Design review of a minibinder against a phage tail assembly chaperone-like protein

The target was a phage tail assembly chaperone-like domain-containing protein from Pseudomonadota, possibly a single domain of it. Its binding site lay along strands and neighbouring loops, where aromatic and aliphatic side chains sat among acidic ones.

Target sequence: MHIRLTNGNPEKYTVWQLRRDNPQTSFPAEISDSTLADYGVFPVTPTERPDVDPRTERLEEGTPILIDGQWTQQWWIVALTDDEIAARDEAQGDQIRAERTQRLSDTDWTQVDDAPLSNGQKAAWAAYRQALRDIPQQGGFPWDVVWPETP

Starting minibinder, 69 residues: SEEEEREAREKAEKLLEAIEKYDSKNEEFRILGKQVIQNFQAFSKKKFTKRSIDYQMQKFRKIKEKLLQ

Here is the predicted structure of the unmutated complex.
Amino acid sequence: MHIRLTNGNPEKYTVWQLRRDNPQTSFPAEISDSTLADYGVFPVTPTERPDVDPRTERLEEGTPILIDGQWTQQWWIVALTDDEIAARDEAQGDQIRAERTQRLSDTDWTQVDDAPLSNGQKAAWAAYRQALRDIPQQGGFPWDVVWPETP
Amino acid sequence: SEEEEREAREKAEKLLEAIEKYDSKNEEFRILGKQVIQNFQAFSKKKFTKRSIDYQMQKFRKIKEKLLQ
């Protein structure tokens, strides 16, 4: 990841853009930092992404700042709007329902008459499948879901 | 809570005032202080939580320590 300085202001920039913006220059396959510096292009030192609440927050990359001679990646934790939270609640619920459908489909074989299962085993699978169907009624749905264990 | 968010914002603003008033003859530290202030101003225009303020405060404290050495 790189930036280009224009009048002291860092902006996102790539080595690909450097090649595109200087088509008459024969750059090697690997361009040194000293050569990049001649074009005002500097690497950005990556930093660890902070954790965010997946329901209420998003991560935004800020403008790099110069620390100890190195342009350093900055992170901002930004709160979502009420509308964005509602959309995430809906999307998460859809995702949980899709996973439930997959787990029900994967266990349909346990409910056919000639499945190689005892009556007790069939009953255990039926209870598992009922717990799957009841997931949307859990108090924690859709963000804190308890998945039943397979028999 | 809203009160916790307000208190954290007030602490961040006071820290920025201290950095801004710091008179450093070291140009590198002066430039760093201005960058921190610019980053906070851009951040403060966004919606944030107490956790986002605490994260930024931790970063600002490290900058202040360098400025006051």

Every structure and binding outcome here was predicted by a model, and none was measured in an assay.

Target residues are always identified as such below, and all others belong to the binder. In the starting design, helix 2 lay against target Ile65 and Trp76, the following loop reached target Val78 and Ala79, and helix 3 covered target Pro50, Trp75 and Ile77. Each trial applied substitutions chosen by a script to the incumbent, the best design up to that point.

1. In the model, Tyr55His appeared to leave the binder worse at binding the target, and the starting design stayed. Tyr55, in helix 3, had rested against target Pro50, Trp75 and Ile77. The variant could not be placed reliably, so its contacts were unknown. Histidine is smaller and more polar than tyrosine, and probably covered this hydrophobic patch less well.

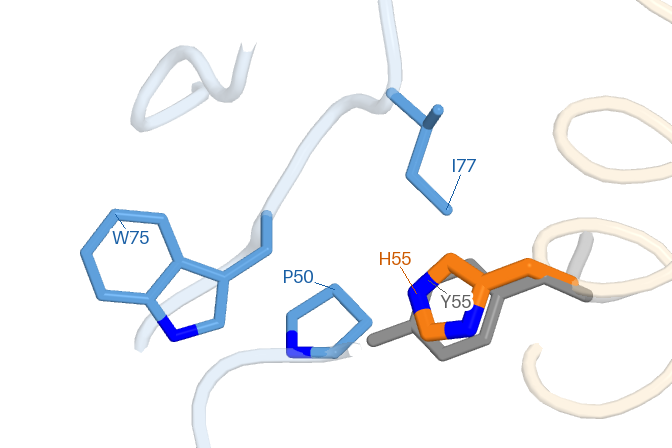
Tyr55His beside target Pro50, Trp75 and Ile77, with the old side chain in gray, the new one in orange and target residues in blue. The close-ups each come from a single predicted structure, whose polar contacts are dashed; only those that persist from model to model count as bonds in the text.

2. Benchmarked against the incumbent, Glu28Leu + Arg51Lys + Lys59Ala ranked lower for predicted binding and was dropped. In helix 3, Arg51 had formed a salt bridge with target Glu57 and a hydrogen bond to the backbone of target Asp51, while Lys59 had hydrogen-bonded to target Gln74. Disturbing these may have outweighed any benefit of removing the helix 2 charge of Glu28 near target Asp68, but no dependable pose showed which substitution mattered.

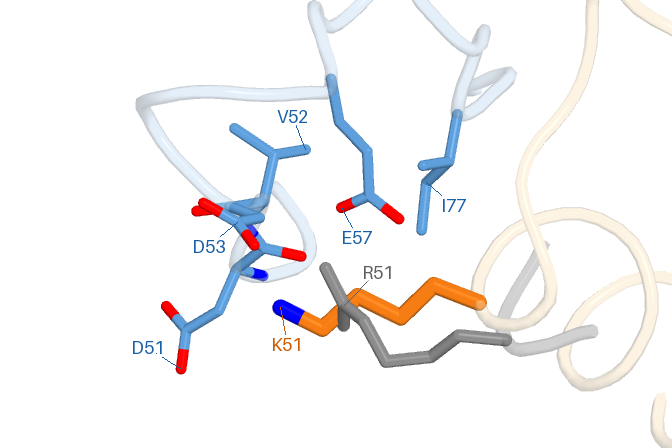
Arg51Lys, laid onto the earlier design's pose, near target Asp51, Glu57 and Ile77.

3. With Ser52Lys, recognition of the target was predicted to deteriorate sharply, so the incumbent stood. The small serine in helix 3 had sat directly against target Ile77. The model found no convincing arrangement for the variant, plausibly because a long, charged side chain did not fit so close to that hydrophobic residue.

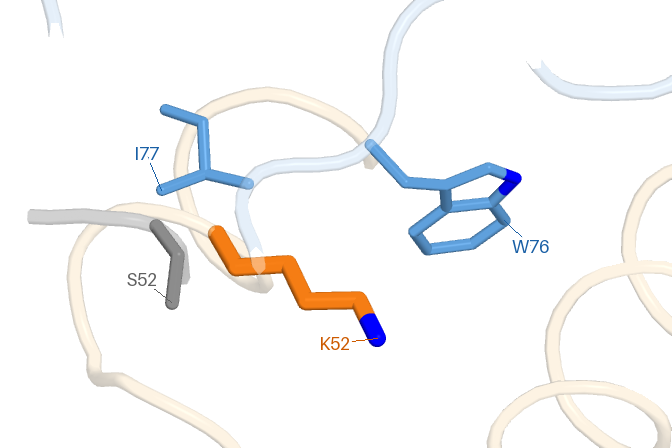
Ser52Lys beside target Trp76 and Ile77.

4. After Ser52Gly + Phe60Tyr + Glu65Lys, the binder was predicted to hold the target more tightly than the incumbent did, and all three helix 3 substitutions were kept. Gly52 only grazed target Ile77, Tyr60 brushed target Trp76 where phenylalanine had made no lasting contact, and position 65 remained free. In the loop, Phe48 now met target Trp76 and Thr49 settled against target Glu57. Removing the serine side chain may have eased the fit, though no substitution was isolated.

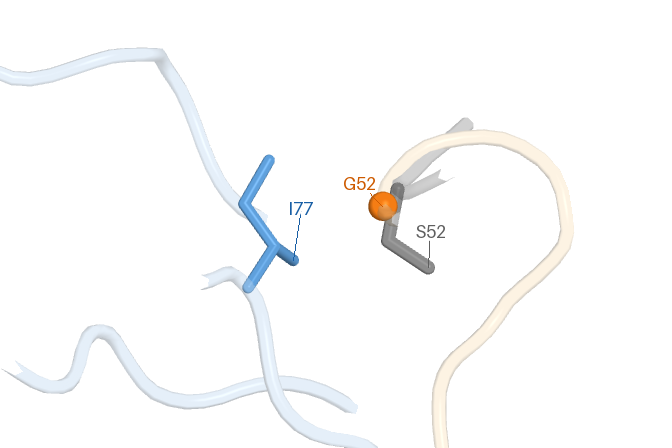
Ser52Gly beside target Ile77.

5. Lys47Pro appeared in the model to make the binder better at binding, and it was carried forward. Like the lysine, this loop proline made a backbone-to-backbone hydrogen bond with target Ala79, but its packing moved from that residue to target Val78. Arg51 came to lie against target Glu57 instead of target Val52, and Phe48 drew away from target Trp76. Proline restricts the backbone and may have held the loop in a suitable shape.

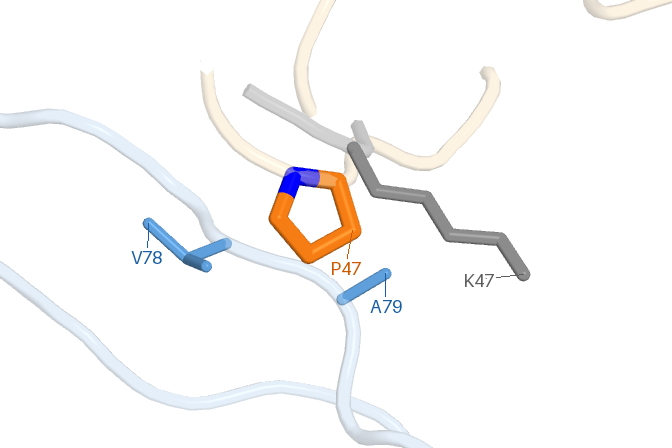
Lys47Pro beside target Val78 and Ala79.

6. Set against the incumbent, Phe48His + Gly52Asp ranked far lower for predicted binding and was discarded. Phe48 had lightly touched target Ile77 and Ala79, and Gly52 had just reached target Ile77. The variant's placement was uncertain. Crowding at position 52 would agree with trial 3, although the more polar loop residue could also have contributed.

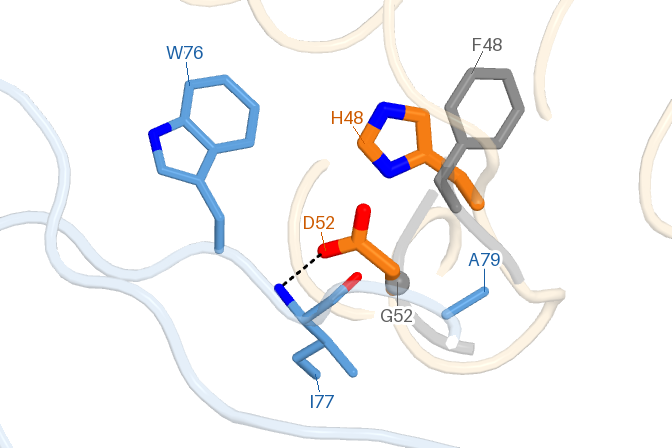
Phe48His + Gly52Asp near target Trp76, Ile77 and Ala79.

7. With Glu28Lys + Ala42His + Phe43Tyr, all in helix 2, recognition was expected to deteriorate, and none was kept. Ala42 and Phe43 had both leaned on target Trp76. Tyr43 still did, but His42 did not, and Lys28 lost the glutamate's faint contact with target Asp68 and Gly69. Asn39 and Lys46 also gave up interactions with target Trp76 as Phe40 and Gln56 gained them, which suggested a less favorable arrangement around that ring.

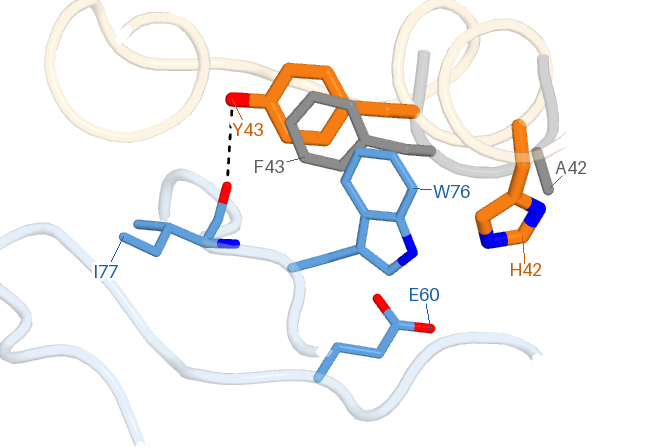
Ala42His + Phe43Tyr near target Glu60, Trp76 and Ile77.

8. After Leu16Ile + Asn39Glu, the modelled hold on the target was tighter, and the variant became the incumbent. Position 16, in helix 1, stayed out of the interface. In helix 2, Glu39 preserved the asparagine's contacts with target Ile65 and Trp76, including the hydrogen bond to the latter, and newly reached target Gln74. Hydrogen bonds from position 39 and Gln56 to the backbones of target Thr63 and Trp75, respectively, disappeared. Glutamate's longer reach may have helped, but it was not tested alone.

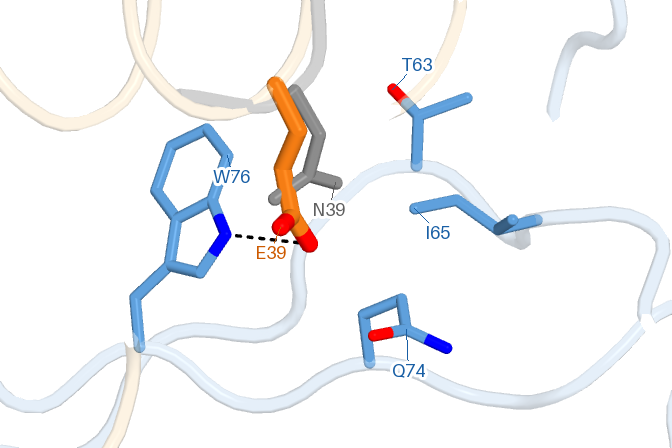
Asn39Glu among target Thr63, Ile65, Gln74 and Trp76.

9. In the model, Arg9Lys + Lys64Leu appeared to leave the binder better at binding, and both were retained. Neither position, in helices 1 and 3 respectively, engaged the target consistently before or after. Elsewhere, Gln35 closed against target Leu66, and Glu39 and Gln56 gained hydrogen bonds to target Gln74, while Lys66 lost its salt bridge with target Asp68. The benefit was presumably indirect, perhaps through how the helices sat.

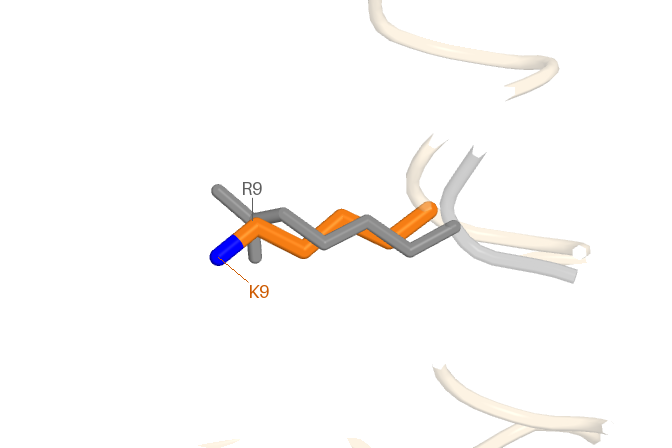
Arg9Lys, with no target residue close enough to draw.

10. Compared with the incumbent, Gln35Leu + Gln56Asn ranked far lower for computed binding and was rejected. In helix 2, Gln35 had hydrogen-bonded to the backbone of target Leu66, which a leucine side chain cannot do, and Leu35 lay against target Pro10 and Trp71 instead. In helix 3, the shorter Asn56 exchanged a bond to target Gln74 for one to the backbone of target Trp75. Glu39 also lost its bond to target Gln74. The new contacts apparently could not replace this polar network.

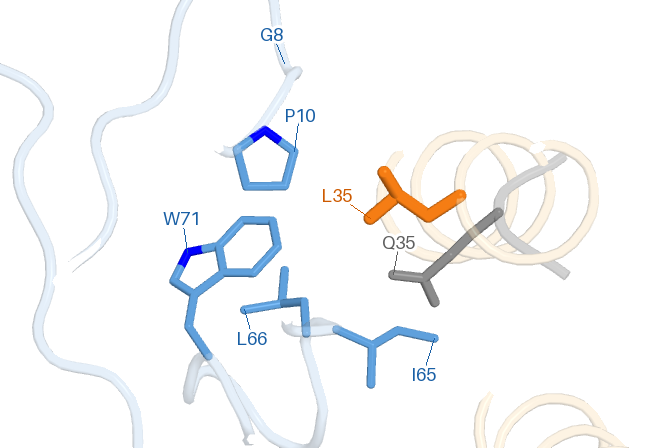
Gln35Leu near target Pro10, Ile65, Leu66 and Trp71.

11. With Phe29Lys + Lys50Ala, predicted recognition deteriorated greatly, and the incumbent remained. Neither Phe29 in helix 2 nor Lys50 in helix 3 had made a persistent target contact, and the variant had no trustworthy pose, so contacts did not explain the result. Replacing an aromatic residue with a charged one might have disturbed the binder's own fold.

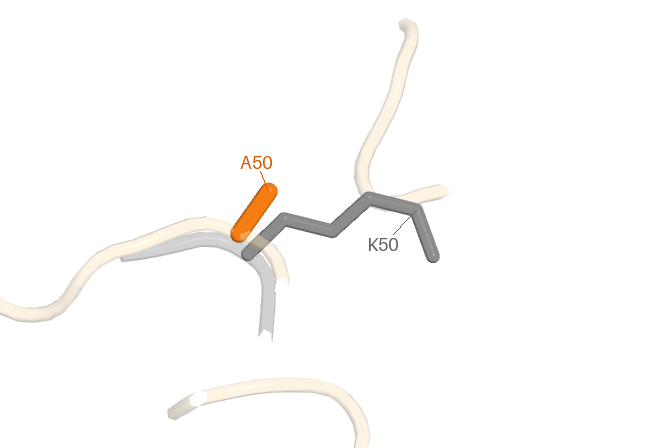
Lys50Ala, with no target residue in drawing range.

12. After Ala18Glu + Ile37Val, the binder was predicted to hold the target much more loosely, and both were dropped. These positions, in helices 1 and 2, lay outside the interface in both designs. Nevertheless, Gln35, Glu39 and Arg51 lost packing against target Leu66, Ile65 and Glu57, respectively, although Leu32 reached target Ile65 and Lys66 regained its salt bridge. The added charge or the smaller hydrophobic side chain may have altered how the helices fitted together.

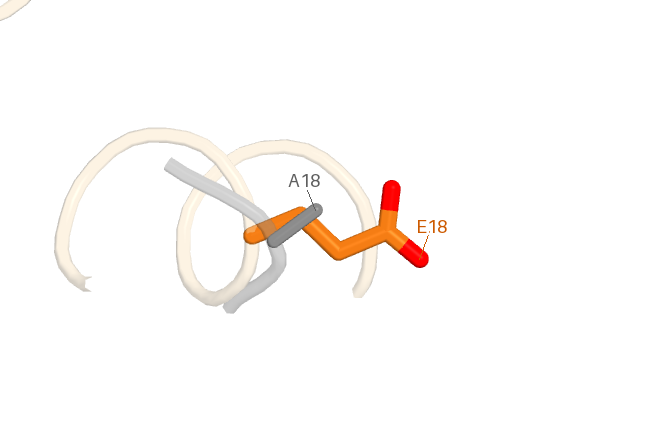
Ala18Glu, with no target residue near enough to show.

13. Lys50Ala alone appeared to leave the modelled binder far worse at binding, and it was not adopted. Neither side chain contacted the target steadily, yet the pose shifted. Gln35 lost packing against target Leu66, and Glu39 lost both its contact with target Ile65 and its bond to target Gln74. This substitution could therefore have sufficed for the loss in trial 11. Lys50 may have supplied longer-range attraction to the acidic site.

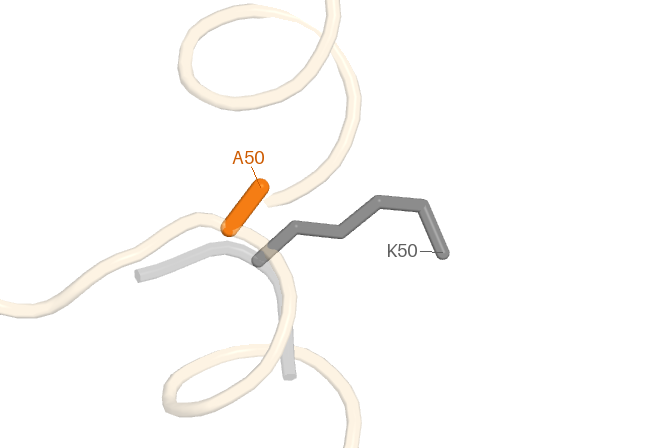
Lys50Ala, with no target residue close enough to appear.

14. Benchmarked against the incumbent, Tyr55Val + Lys59Glu ranked lower for predicted binding and was set aside. Val55 touched target Ile77 but no longer reached target Pro50 or Trp75. Lys59 had lain along target Ile65 and hydrogen-bonded to target Gln74 and the backbone of target Trp75, whereas Glu59 kept none of these contacts. Both losses made chemical sense, since valine covers less surface and a carboxylate cannot donate hydrogen bonds, but their shares were unresolved.

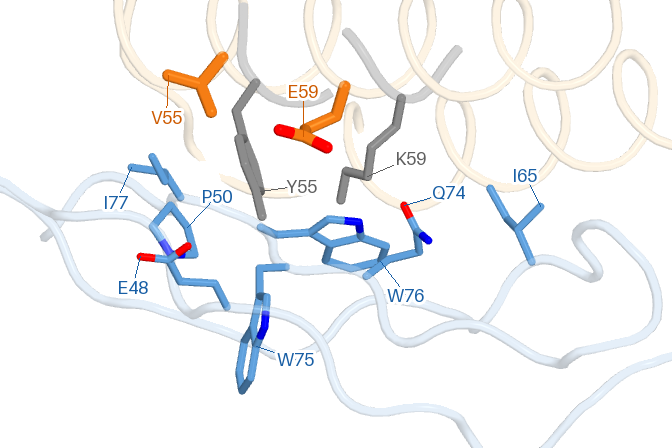
Tyr55Val + Lys59Glu near target Pro50, Ile65, Gln74, Trp75 and Ile77.

15. With Glu39Arg + Phe43Met + Ile63Arg, recognition was predicted to deteriorate severely, so the incumbent stayed. Glu39 had hydrogen-bonded to target Gln74 and Trp76, Phe43 had met target Trp76, and Ile63 in helix 3 had covered target Ile67. The variant could not be positioned with confidence. Exchanging an acceptor for a donor, removing an aromatic ring and putting charge at a hydrophobic contact were all plausible causes.

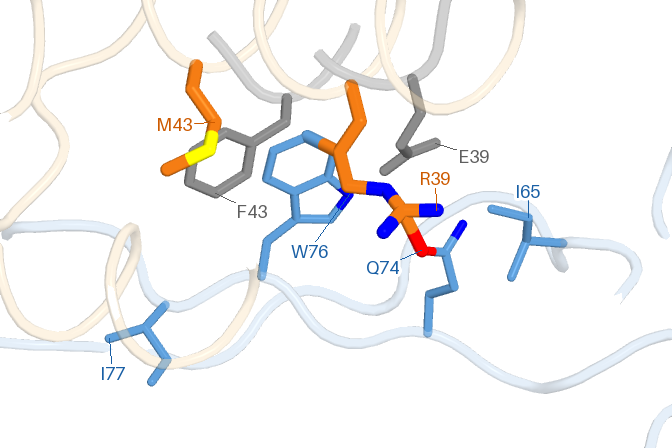
Glu39Arg + Phe43Met near target Ile65, Gln74, Trp76 and Ile77.

16. After Gln35Ala + Glu39Tyr, the computed hold was looser than the incumbent's, and neither was retained. Ala35 touched target Ile65 and Tyr39 lay against target Trp76, but both positions lost their hydrogen bonds. Ile31 gained contact with target Leu66 and Trp71, while Arg51 lost packing against target Glu57 and Ile77, as did Tyr55 against target Trp75. As in trial 10, nonpolar contact seemed a poor replacement for hydrogen bonding.

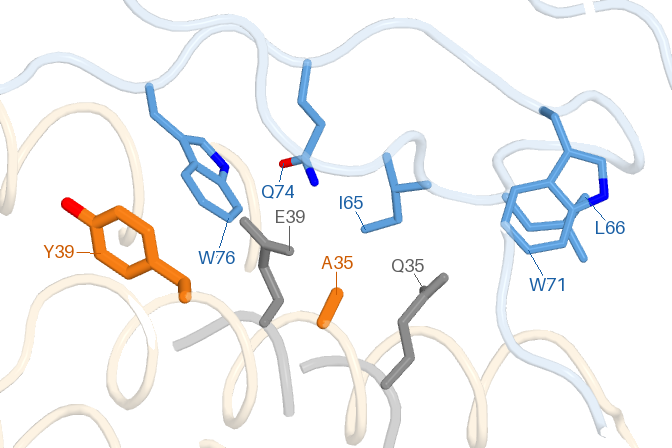
Gln35Ala + Glu39Tyr near target Ile65, Leu66, Gln74 and Trp76.

17. In the model, Ser24Pro + Phe29Lys + Met57Ile appeared to leave the binder much worse at binding, and the set was discarded. The original residues, in a loop, helix 2 and helix 3, had no stable target contacts, and the variant's pose was unreliable, so the interface offered no explanation. Phe29Lys had also featured in trial 11, but neither trial isolated it.

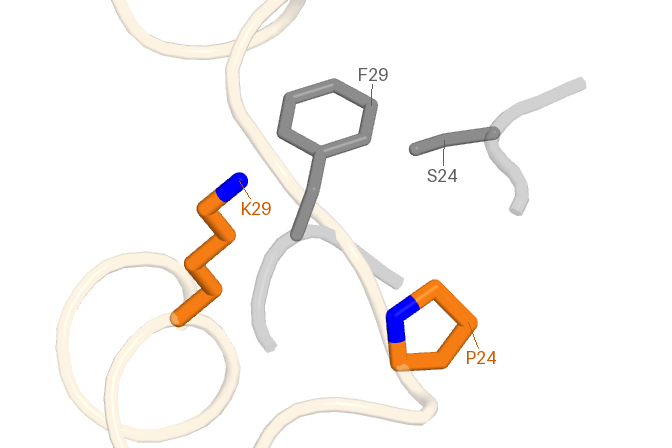
Ser24Pro + Phe29Lys, laid onto the earlier design's pose, with no target residue close enough to draw.

18. Relative to the incumbent, Asp54Glu ranked far lower for predicted binding and was not kept. Neither acid at this helix 3 position engaged the target steadily. Along the same helix, however, Arg51 lost packing against target Glu57, Gln56 its bond to target Gln74, and Lys62 its contact with target Ile67. The extra methylene may have unsettled the helix, though the contacts did not reveal how.

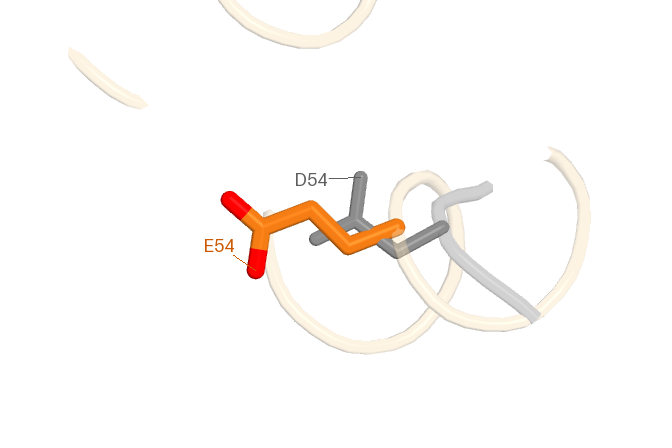
Asp54Glu, with no target residue within drawing distance.

19. With Pro47Trp + Gly52Phe, recognition was expected to deteriorate sharply, and the incumbent stood. Pro47 had nestled against target Val78 and Ala79, bonding to the latter through the backbone, while Gly52 had skimmed target Ile77. No reliable pose emerged. Bulk at position 52 was again a likely obstacle, although losing the loop's proline may also have mattered.

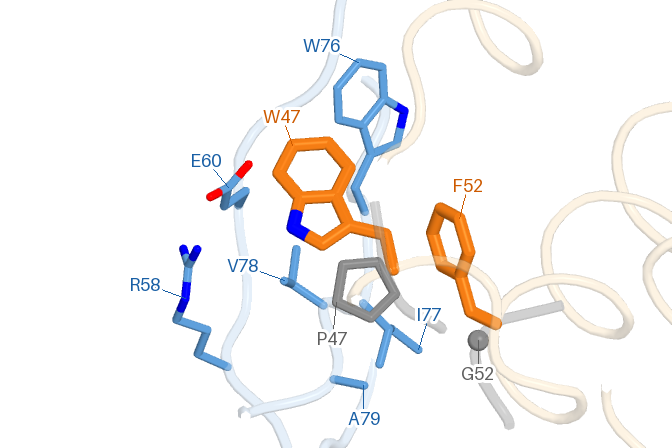
Pro47Trp + Gly52Phe near target Trp76, Ile77, Val78 and Ala79.

The best design overall came from trial 9 and carried Arg9Lys + Leu16Ile + Asn39Glu + Lys47Pro + Ser52Gly + Phe60Tyr + Lys64Leu + Glu65Lys. Its predicted binding was far better than the starting design's, and its interface was modelled with confidence.

Final sequence: SEEEEREAKEKAEKLIEAIEKYDSKNEEFRILGKQVIQEFQAFSKKPFTKRGIDYQMQKYRKILKKLLQ

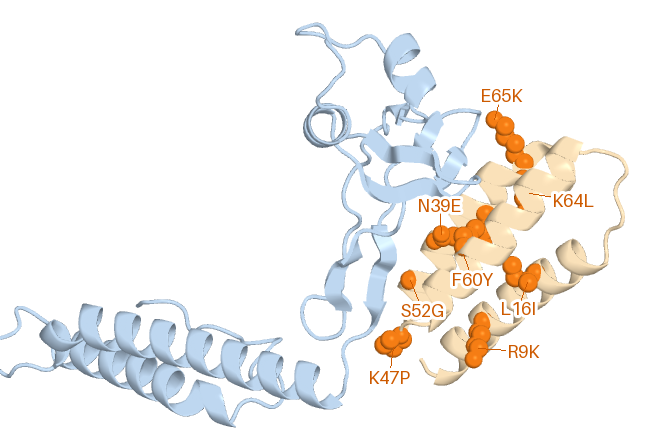
The whole final complex, with the target in pale blue, the binder in pale orange and side chains that differ from the start as orange spheres.

The predictions favored a binder that covered the target's hydrophobic strand residues. Ala42 and Phe43 met target Trp76, the large aromatic Tyr55 spanned target Pro50, Trp75 and Ile77, and Lys62 and Ile63 lay over target Ile67. A rigid Pro47 beside target Val78 and Ala79 was the only gain traced to a single substitution.

Around this surface, they favored hydrogen-bonding side chains with enough reach: Gln35 for the backbone of target Leu66, Glu39 as an acceptor for target Gln74 and Trp76, and Gln56 and Lys59 for target Gln74. The basic Lys46, Arg51 and Lys65 formed salt bridges in the final model with target Glu60, Glu57 and Asp68, respectively.

The predictions disfavored large or charged residues at position 52, smaller ones at 55, and the loss of hydrogen bonding at 35, 39 and 59, although much of that evidence came from combined substitutions. They also favored keeping Lys50 and Asp54, where even a single substitution without steady target contact greatly weakened predicted binding.